Tuning an antibody Fv against a bacterial secondary thiamine-phosphate synthase enzyme

The surface that this Fv covered on its target, a bacterial secondary thiamine-phosphate synthase enzyme, was built mainly from strands, loops and a helix near the N-terminus, together with a loop and strand near the C-terminus. It offered lysines, exposed backbone groups and a patch of aliphatic side chains. All structures and binding outcomes described here were computed rather than measured.

Target sequence: MEYLLKTKQEQEFIDITALVRETVRKNNVKDGMAVIFIPHTTAGVTINENADPDVVEDILAGLNKAFPRQNGYLHIEGNSHAHIKASLMGSSCNVIIENRELKLGTWQGIYFCEFDGPRNRKVYIKVFRYI

Starting Fv: VH: EVKLEESGGGLVQPGGSMKLSCAASGFTFKHRSMDWVRQSPEKGLEWVAEIDDEDGGGAIHYAESVKGRFTVSRDDSKSSVYLQMNSLRAEDTGIYYCSGANDLYWGQGTLVTVSA VL: QVVLTQSPGIMSASPGEKVTITCSASSSVFNVYWFQQKPGTSPKLWIYSTSKLASGVPARFRGSGSGTSYSLTISRMEAEDAATYYCQQLQSYPLTFGGGTKLEIK

Here is the predicted structure of the unmutated complex.
């Protein structure tokens, strides 16, 4: 399934765990795998803590310190920091489905990661069942 | 400083045509979607049209009430978005806002009055 | 299309009162967005992604909700909060706004 996300900040993490759960429910999958794919070069997806919002703030602060907007980059668009950050998150993640539930740890959520917003972004969620 | 400035509004007869323009500055226009939103006392805020950036393939969407009559376009070299309005109706009367970057930025609006 | 129904359409509140404005969706949405508009001005993004305050928005504002039921709350009404508030969904085309809630100061 393809989902539209309209981001509102230059950098933001959006918790899409509920969106993935709904996609699993709609496909009626008991056991299998959910694949989340981000078809963008300046946005990504990761799994991290969604219980304390300070974790996201600290992740962004750390990424900004390591990869500032200016650093002698060659890319004329001036957004190399966003490309790097997106590459570090990755463009896809896989989550095991067991007994109709995402097999996430207690603190884990699935984040869409915007690094060059505000933009219209796509998220693909594909659900595969095991035999 | 981000600025969006609409122009081209005015009085037009039913069945007439009008073209609105919106000039943008202060952000990377070619990497942001642009929208037209209108407002009237009867309907409040009503989304009209969107044109996405190059990364979104320039995808265009319209409200059902304007499909086939309105055409949105953009010129990235001029940092401008346009709304060509044809076959205008009384219910198209309102203030037309240009909005950008997923409605983060708004212009001042331009008044369109469709009246006999 | 997703229809957003705001309630109430018009309300008044005295300084210091708690204010709650609701936004009901005709089908489940992932997030709601709130705009503030004062007479003679353009709408301003006020709350995004349901609960996040836009830049410069006072901490007395709060957004909450999920599924089909969302709200904007002001913990203590101030005179400058008198405005019209609109909710919006951006999940599916056509993009839609609620009908607005006009908030007046007593």
């Amino acid at each position: 399934m393809e989902y539209l996300l309209k981001t509102k900040q230059e950098q933001e993490f959006i918790d899409i765990t509920a969106l993935v759960r709904e996609t699993v429910r709609k496909n009626n999958v008991k056991d299998g795998m959910a694949v989340i794919f981000i078809p963008h070069t300046t946005a990504g997806v990761t799994i991290n803590e969604n219980a304390d919002p300070d974790v996201v703030e600290d992740i962004l602060a750390g990424l900004n310190k390591a990869f500032p907007r200016q650093n002698g980059y060659l890319h004329i668009e001036g957004n190399s920091h966003a490309h790097i950050k997106a590459s570090l998150m990755g463009s896809s993640c896989n989550v095991i489905i067991e007994n109709r539930e995402l097999k996430l740890g207690t603190w884990q959520g699935i984040y869409f990661c915007e690094f060059d917003g505000p933009r219209n972004r796509k998220v693909y969620i594909k659900v595969f069942r095991y035999i | 400083e981000v600025k969006l400035e609409e122009s081209g509004g005015g009085l037009v007869q039913p069945g007439g045509s009008m073209k609105l323009s919106c000039a943008a500055s202060g952000f990377t226009f070619k990497h942001r979607s642009m929208d037209w939103v209108r407002q009237s006392p009867e309907k409040g805020l009503e989304w009209v049209a969107e044109i996405d950036d190059e990364d979104g393939g320039g995808a265009i969407h319209y409200a059902e009430s304007v499909k086939g009559r309105f055409t949105v376009s953009r010129d990235d070299s001029k940092s401008s978005v346009y709304l060509q309005m044809n076959s205008l109706r009384a219910e198209d009367t309102g203030i037309y806002y240009c909005s950008g970057a997923n409605d983060l930025y708004w212009g001042q609006g331009t008044l369109v009055t469709v009246s006999a | 299309q997703v229809v957003l129904t705001q309630s109430p359409g018009i309300m008044s509140a005295s300084p210091g009162e708690k204010v709650t404005i609701t936004c009901s969706a005709s089908s489940s949405v992932f997030n709601v967005y709130w705009f503030q508009q004062k007479p003679g001005t353009s709408p301003k993004l006020w709350i995004y992604s349901t609960s996040k305050l836009a830049s410069g928005v006072p901490a007395r504002f709060r957004g909450s909700g999920s599924g089909t039921s969302y709200s904007l709350t002001i913990s203590r009404m101030e005179a400058e909060d008198a405005a019209t508030y609109y909710c919006q969904q951006l999940q599916s085309y056509p993009l839609t706004f609620g009908g607005g809630t006009k908030l007046e100061i007593k």

Binder residues are marked HC (heavy chain) or LC (light chain), and unmarked residues belong to the target. Numbering is sequential along each chain. In the starting model, HC E50 formed a salt bridge with target K6, HC N102 lay against K6 and K8 while hydrogen-bonding to N120, and LC F30 rested on I16 and L19. Each variant was made from the current lead and compared with it.

1. HC S33→V / LC L90→P came out behind in the prediction. The valine, in CDR-H1, sat more closely against target N120 than the serine had, but the proline in CDR-L3 gave up most of the leucine's contact with K6. LC Y33 gained a hydrogen bond to the K6 backbone, while HC D52 lost its bond to N120 and LC F30 left L19. Either swap could have been responsible, and neither was kept.

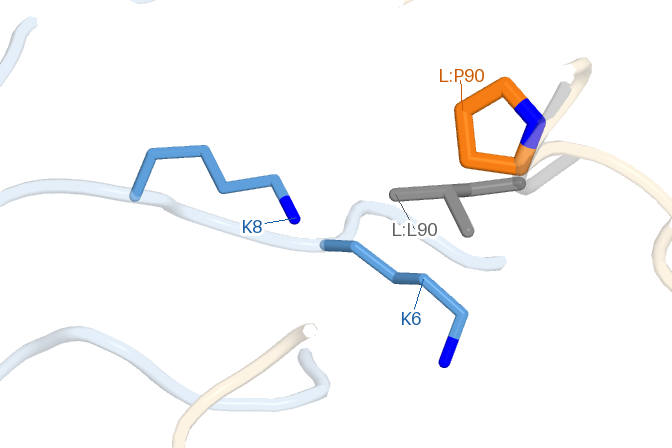
LC L90→P beside target K6 and K8, with the old side chain gray, the new one orange and target residues blue. In every panel, a dashed line is a polar contact in that particular model; the text follows the consensus of the predictions, so the two can differ.

2. With HC S33→P / HC G56→N, predicted affinity increased. Proline settled against target N120, which serine had only grazed. In CDR-H2, asparagine reached the N120 backbone with a hydrogen bond where glycine had made no lasting contact. A closer fit around N120 plausibly explained the gain, although the swaps were not tested separately. This variant became the current lead.

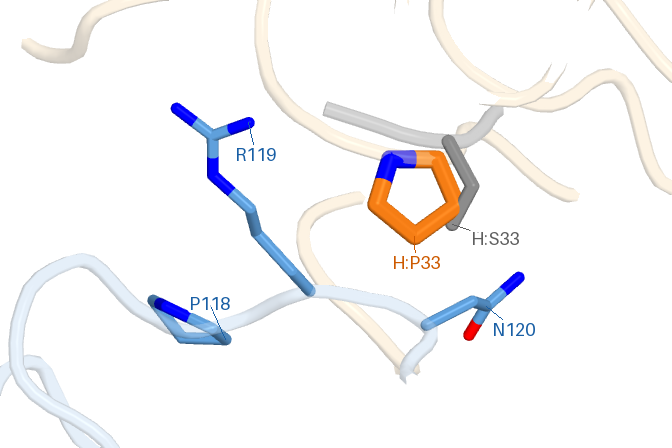
HC S33→P with target P118, R119 and N120.

3. HC L104→F / LC L95→S was a far poorer predicted binder and was discarded. HC position 104, in CDR-H3, made only glancing contacts with either side chain. LC L95, in CDR-L3, had leaned on target K6, whereas serine made no stable contact. Lysine has a long hydrocarbon stem beneath its charge, so uncovering it may have been costly, though the bulkier phenylalanine may also have fitted poorly.

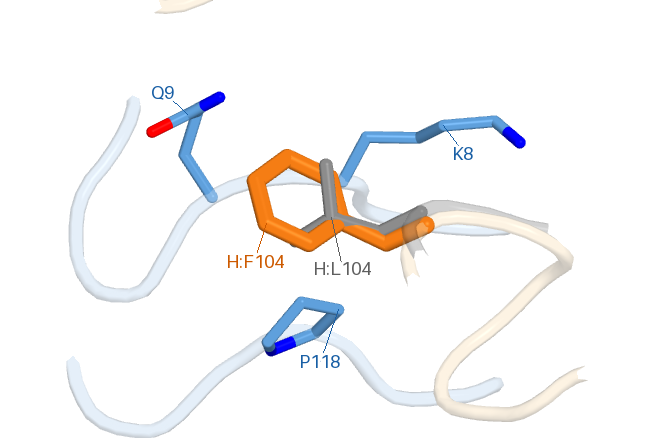
HC L104→F with target K8, Q9 and P118.

4. For HC E50→N / LC Q91→E, predicted affinity fell. The CDR-H2 glutamate had paired with the charge of target K6 and hydrogen-bonded to N120, and the shorter, neutral asparagine did neither. LC position 91, in CDR-L3, merely brushed L4 before and after, making the lost HC E50 interactions the likelier cause. The current lead stood.

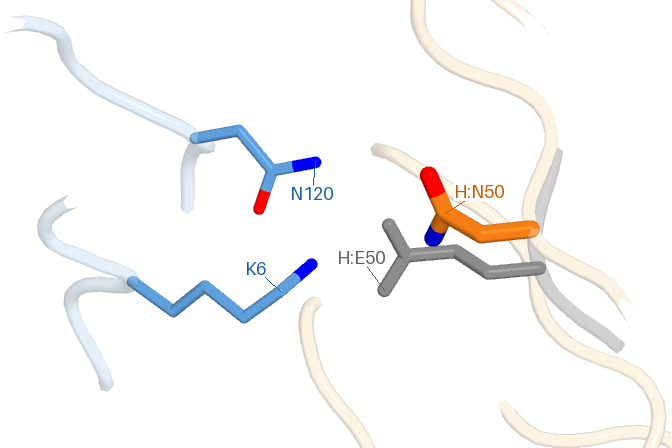
HC E50→N with target K6 and N120.

5. HC P33→L / LC Y48→F was predicted to impair binding severely. Leucine contacted target R119 as well as N120, and the framework phenylalanine lay against K8 and Q9 as tyrosine had. Elsewhere, HC N102 lost its hydrogen bond to N120 and LC Y93 lost its close fit with K6. The larger leucine may have disturbed the arrangement around N120, but the missing tyrosine hydroxyl could also have mattered. Both swaps were dropped.

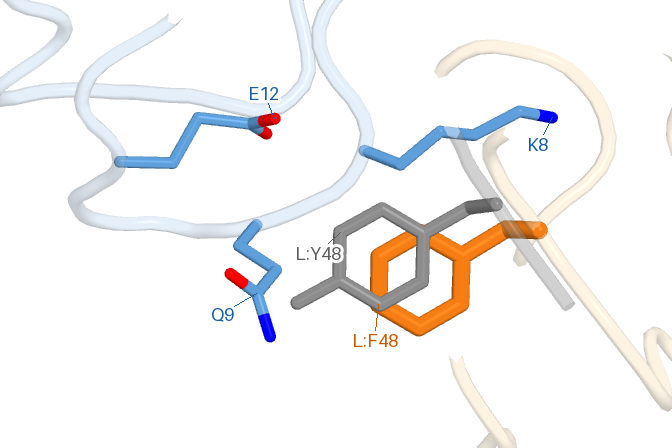
LC Y48→F with target K8, Q9 and E12.

6. HC T28→N / LC V32→M came out ahead in the prediction. These positions, in CDR-H1 and CDR-L1, had no persistent contact with the target before or after, and HC K30 even lost its salt bridge to E77. The contacts therefore did not explain the gain, though an effect on loop shape was conceivable. Both swaps were carried forward.

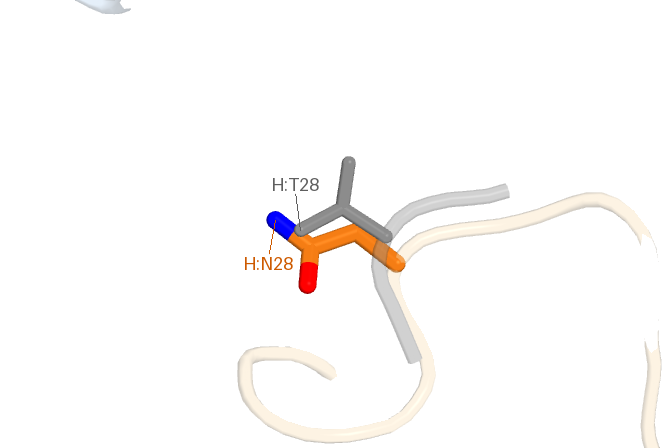
HC T28→N, with no target residue near enough to be drawn.

7. HC L104→V / LC N31→Y was a better predicted binder. In CDR-L1, asparagine had only skimmed target I14. Tyrosine spread across L5, I14 and L19 and hydrogen-bonded to the D15 backbone, as suits a polar-tipped ring on an aliphatic patch. Neighbouring LC F30 gave up L5, I14 and D15 and gained E22. Valine, although smaller than leucine, fitted more closely against K8 and P118. Either swap could have contributed, and both entered the current lead.

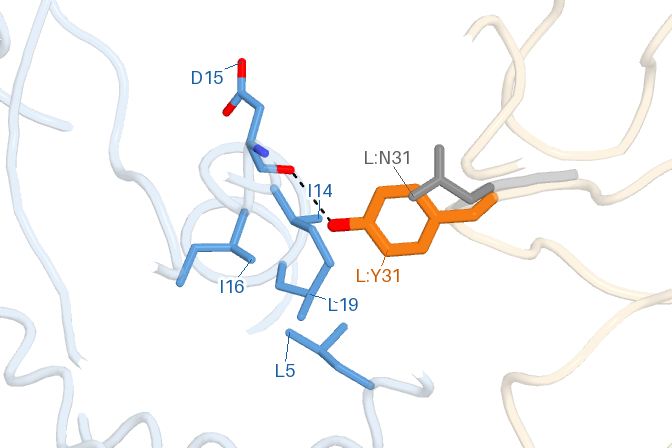
LC N31→Y with target L5, I14, D15, I16 and L19.

8. With HC N102→F / LC Y33→I, predicted affinity decreased sharply. The CDR-H3 asparagine had hydrogen-bonded to target N120 and to the backbones of T7 and R119. Phenylalanine occupied the site and kept the main-chain bond to K8, but its ring could not replace the other bonds. In CDR-L1, isoleucine lost most of the tyrosine's contact with K8, and LC Y31 came away from L5 and I14. Both sites probably suffered, and the variant was rejected.

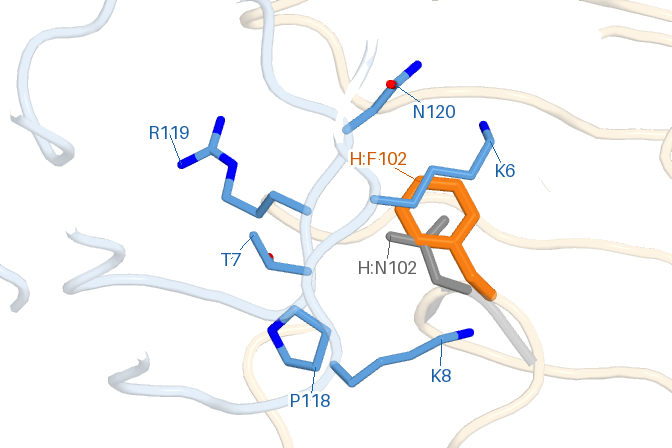
HC N102→F with target K6, T7, K8, P118, R119 and N120.

9. HC D53→Y / LC Y93→W left predicted affinity essentially unchanged. The new CDR-H2 tyrosine hydrogen-bonded to target R119, but HC D55 lost its salt bridge to that arginine. In CDR-L3, tryptophan still covered L4 and K6 without the tyrosine's hydrogen bond to K6, while HC N102 gained such a bond. Gains and losses appeared to cancel, and the current lead was retained.

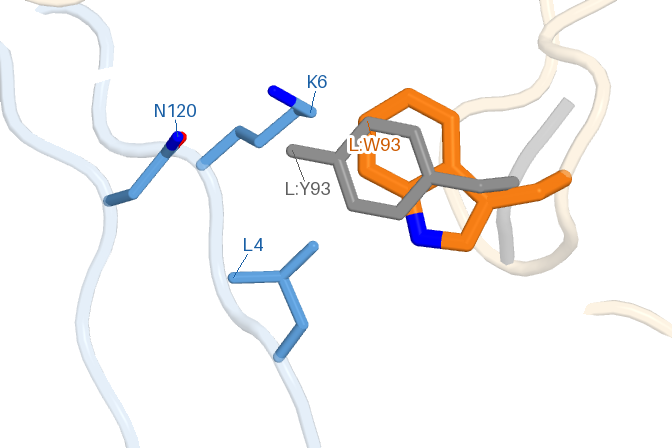
LC Y93→W with target L4, K6 and N120.

10. LC F30→N / LC L95→E came out about level in the prediction and was not adopted. Phenylalanine had touched target Y3, A18, L19 and E22, whereas asparagine kept L19 and hydrogen-bonded to E22. Glutamate, unlike the serine of variant 3, stayed against K6, and it added a salt bridge. That pairing may have offset the loss of the ring, or both swaps may have been nearly neutral.

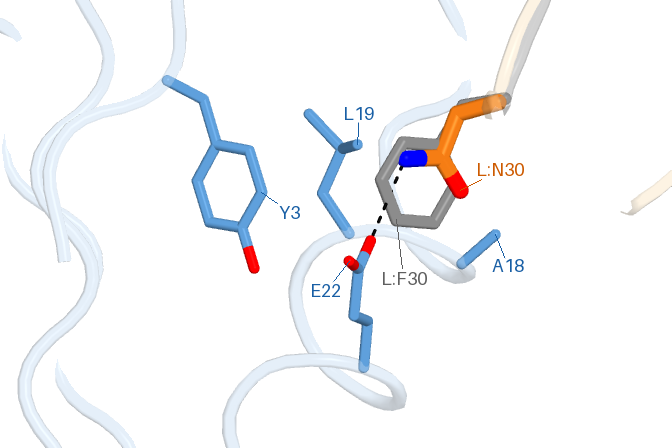
LC F30→N with target Y3, A18, L19 and E22.

11. For HC K30→Q / HC D52→E, predicted affinity held roughly steady. The CDR-H1 lysine was by now scarcely in contact with target E77, so glutamine had little to lose. In CDR-H2, the longer glutamate preserved the aspartate's hydrogen bond to N120, though not its snug fit there. Neither swap was kept.

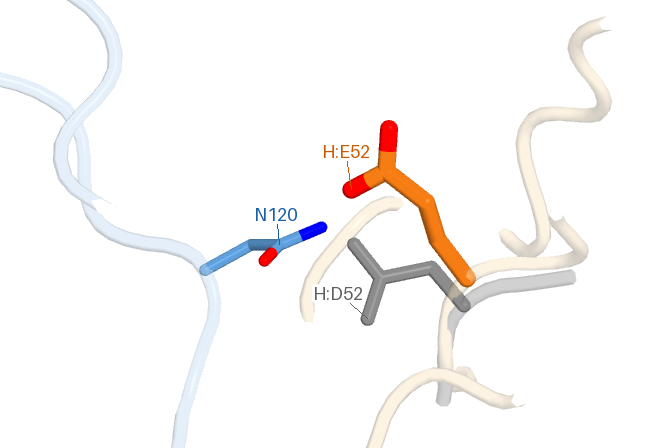
HC D52→E with target N120.

12. HC H31→A / HC R32→K was a comparable predicted binder. In CDR-H1, alanine surrendered the histidine's hydrogen bond to target E77, and elsewhere the salt bridge between HC D55 and R119 disappeared. Lysine, however, maintained the arginine's hydrogen bonds to the G117 and P118 backbone and still rested on P118. This suggested that the lost contacts contributed little. The current lead stayed in place.

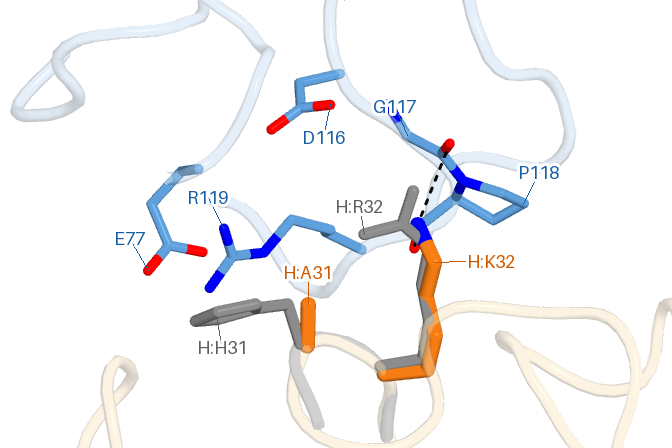
HC H31→A / HC R32→K with target E77, D116, G117, P118 and R119.

13. LC Y31→F / LC L90→D was predicted to leave binding much as it was. Phenylalanine retained target I14 but lost L5, L19 and the hydrogen bond to the D15 backbone. Aspartate remained against K6, as leucine had, and formed a salt bridge with K8. The new charge pair may have compensated for the reduced coverage of the aliphatic patch. The swaps were not carried forward.

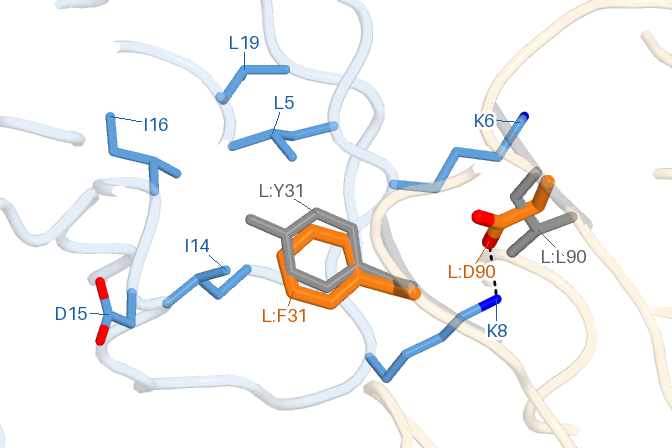
LC Y31→F / LC L90→D with target L5, K6, K8, I14, D15, I16 and L19.

14. With LC F30→L / LC Y31→D, predicted affinity decreased. Of the phenylalanine's partners, leucine held only target L19, while aspartate reduced the tyrosine's contacts to a faint touch on I14. HC N102 also eased away from K8. Removing both CDR-L1 rings and setting a charge beside hydrophobic side chains probably accounted for the decline, and the variant was set aside.

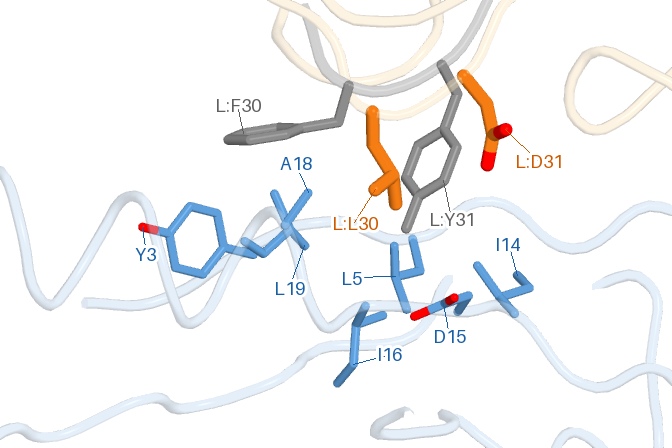
LC F30→L / LC Y31→D with target Y3, L5, I14, D15, I16, A18 and L19.

The best design overall was variant 7, a far better predicted binder than the starting Fv. It carried HC T28→N / HC S33→P / HC G56→N / HC L104→V / LC N31→Y / LC V32→M.

Final Fv: VH: EVKLEESGGGLVQPGGSMKLSCAASGFNFKHRPMDWVRQSPEKGLEWVAEIDDEDNGGAIHYAESVKGRFTVSRDDSKSSVYLQMNSLRAEDTGIYYCSGANDVYWGQGTLVTVSA VL: QVVLTQSPGIMSASPGEKVTITCSASSSVFYMYWFQQKPGTSPKLWIYSTSKLASGVPARFRGSGSGTSYSLTISRMEAEDAATYYCQQLQSYPLTFGGGTKLEIK

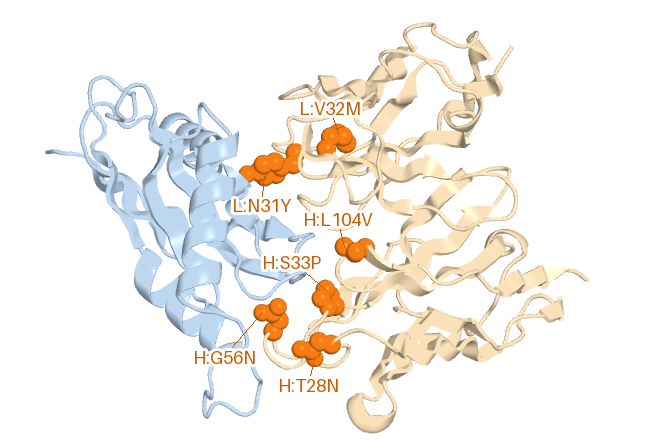
The final complex, with the target pale blue, the binder pale orange and side chains that differ from the start shown as orange spheres.

Because the swaps came in pairs, the needs of individual positions remained inferences. At the polar centre formed by target K6, K8 and N120, the predictions favored an acid at HC 50, a hydrogen-bonding amide at HC 102, and compact proline at HC 33 together with asparagine at HC 56. They also favored side chains that lay along the lysines: tyrosine at LC 33 and LC 48, and leucine at LC 90 and LC 95, where acids that kept the contact were tolerated. On the aliphatic patch of L5, I14 and L19, they favored an aromatic ring at LC 31, where tyrosine arrived alongside valine at HC 104. Contacts with E77 appeared dispensable. The changes to avoid, as judged by the predictions, were neutralizing HC 50, placing bulky hydrophobic groups at HC 33, HC 102 or HC 104, uncovering the target lysines, and stripping CDR-L1 of its rings.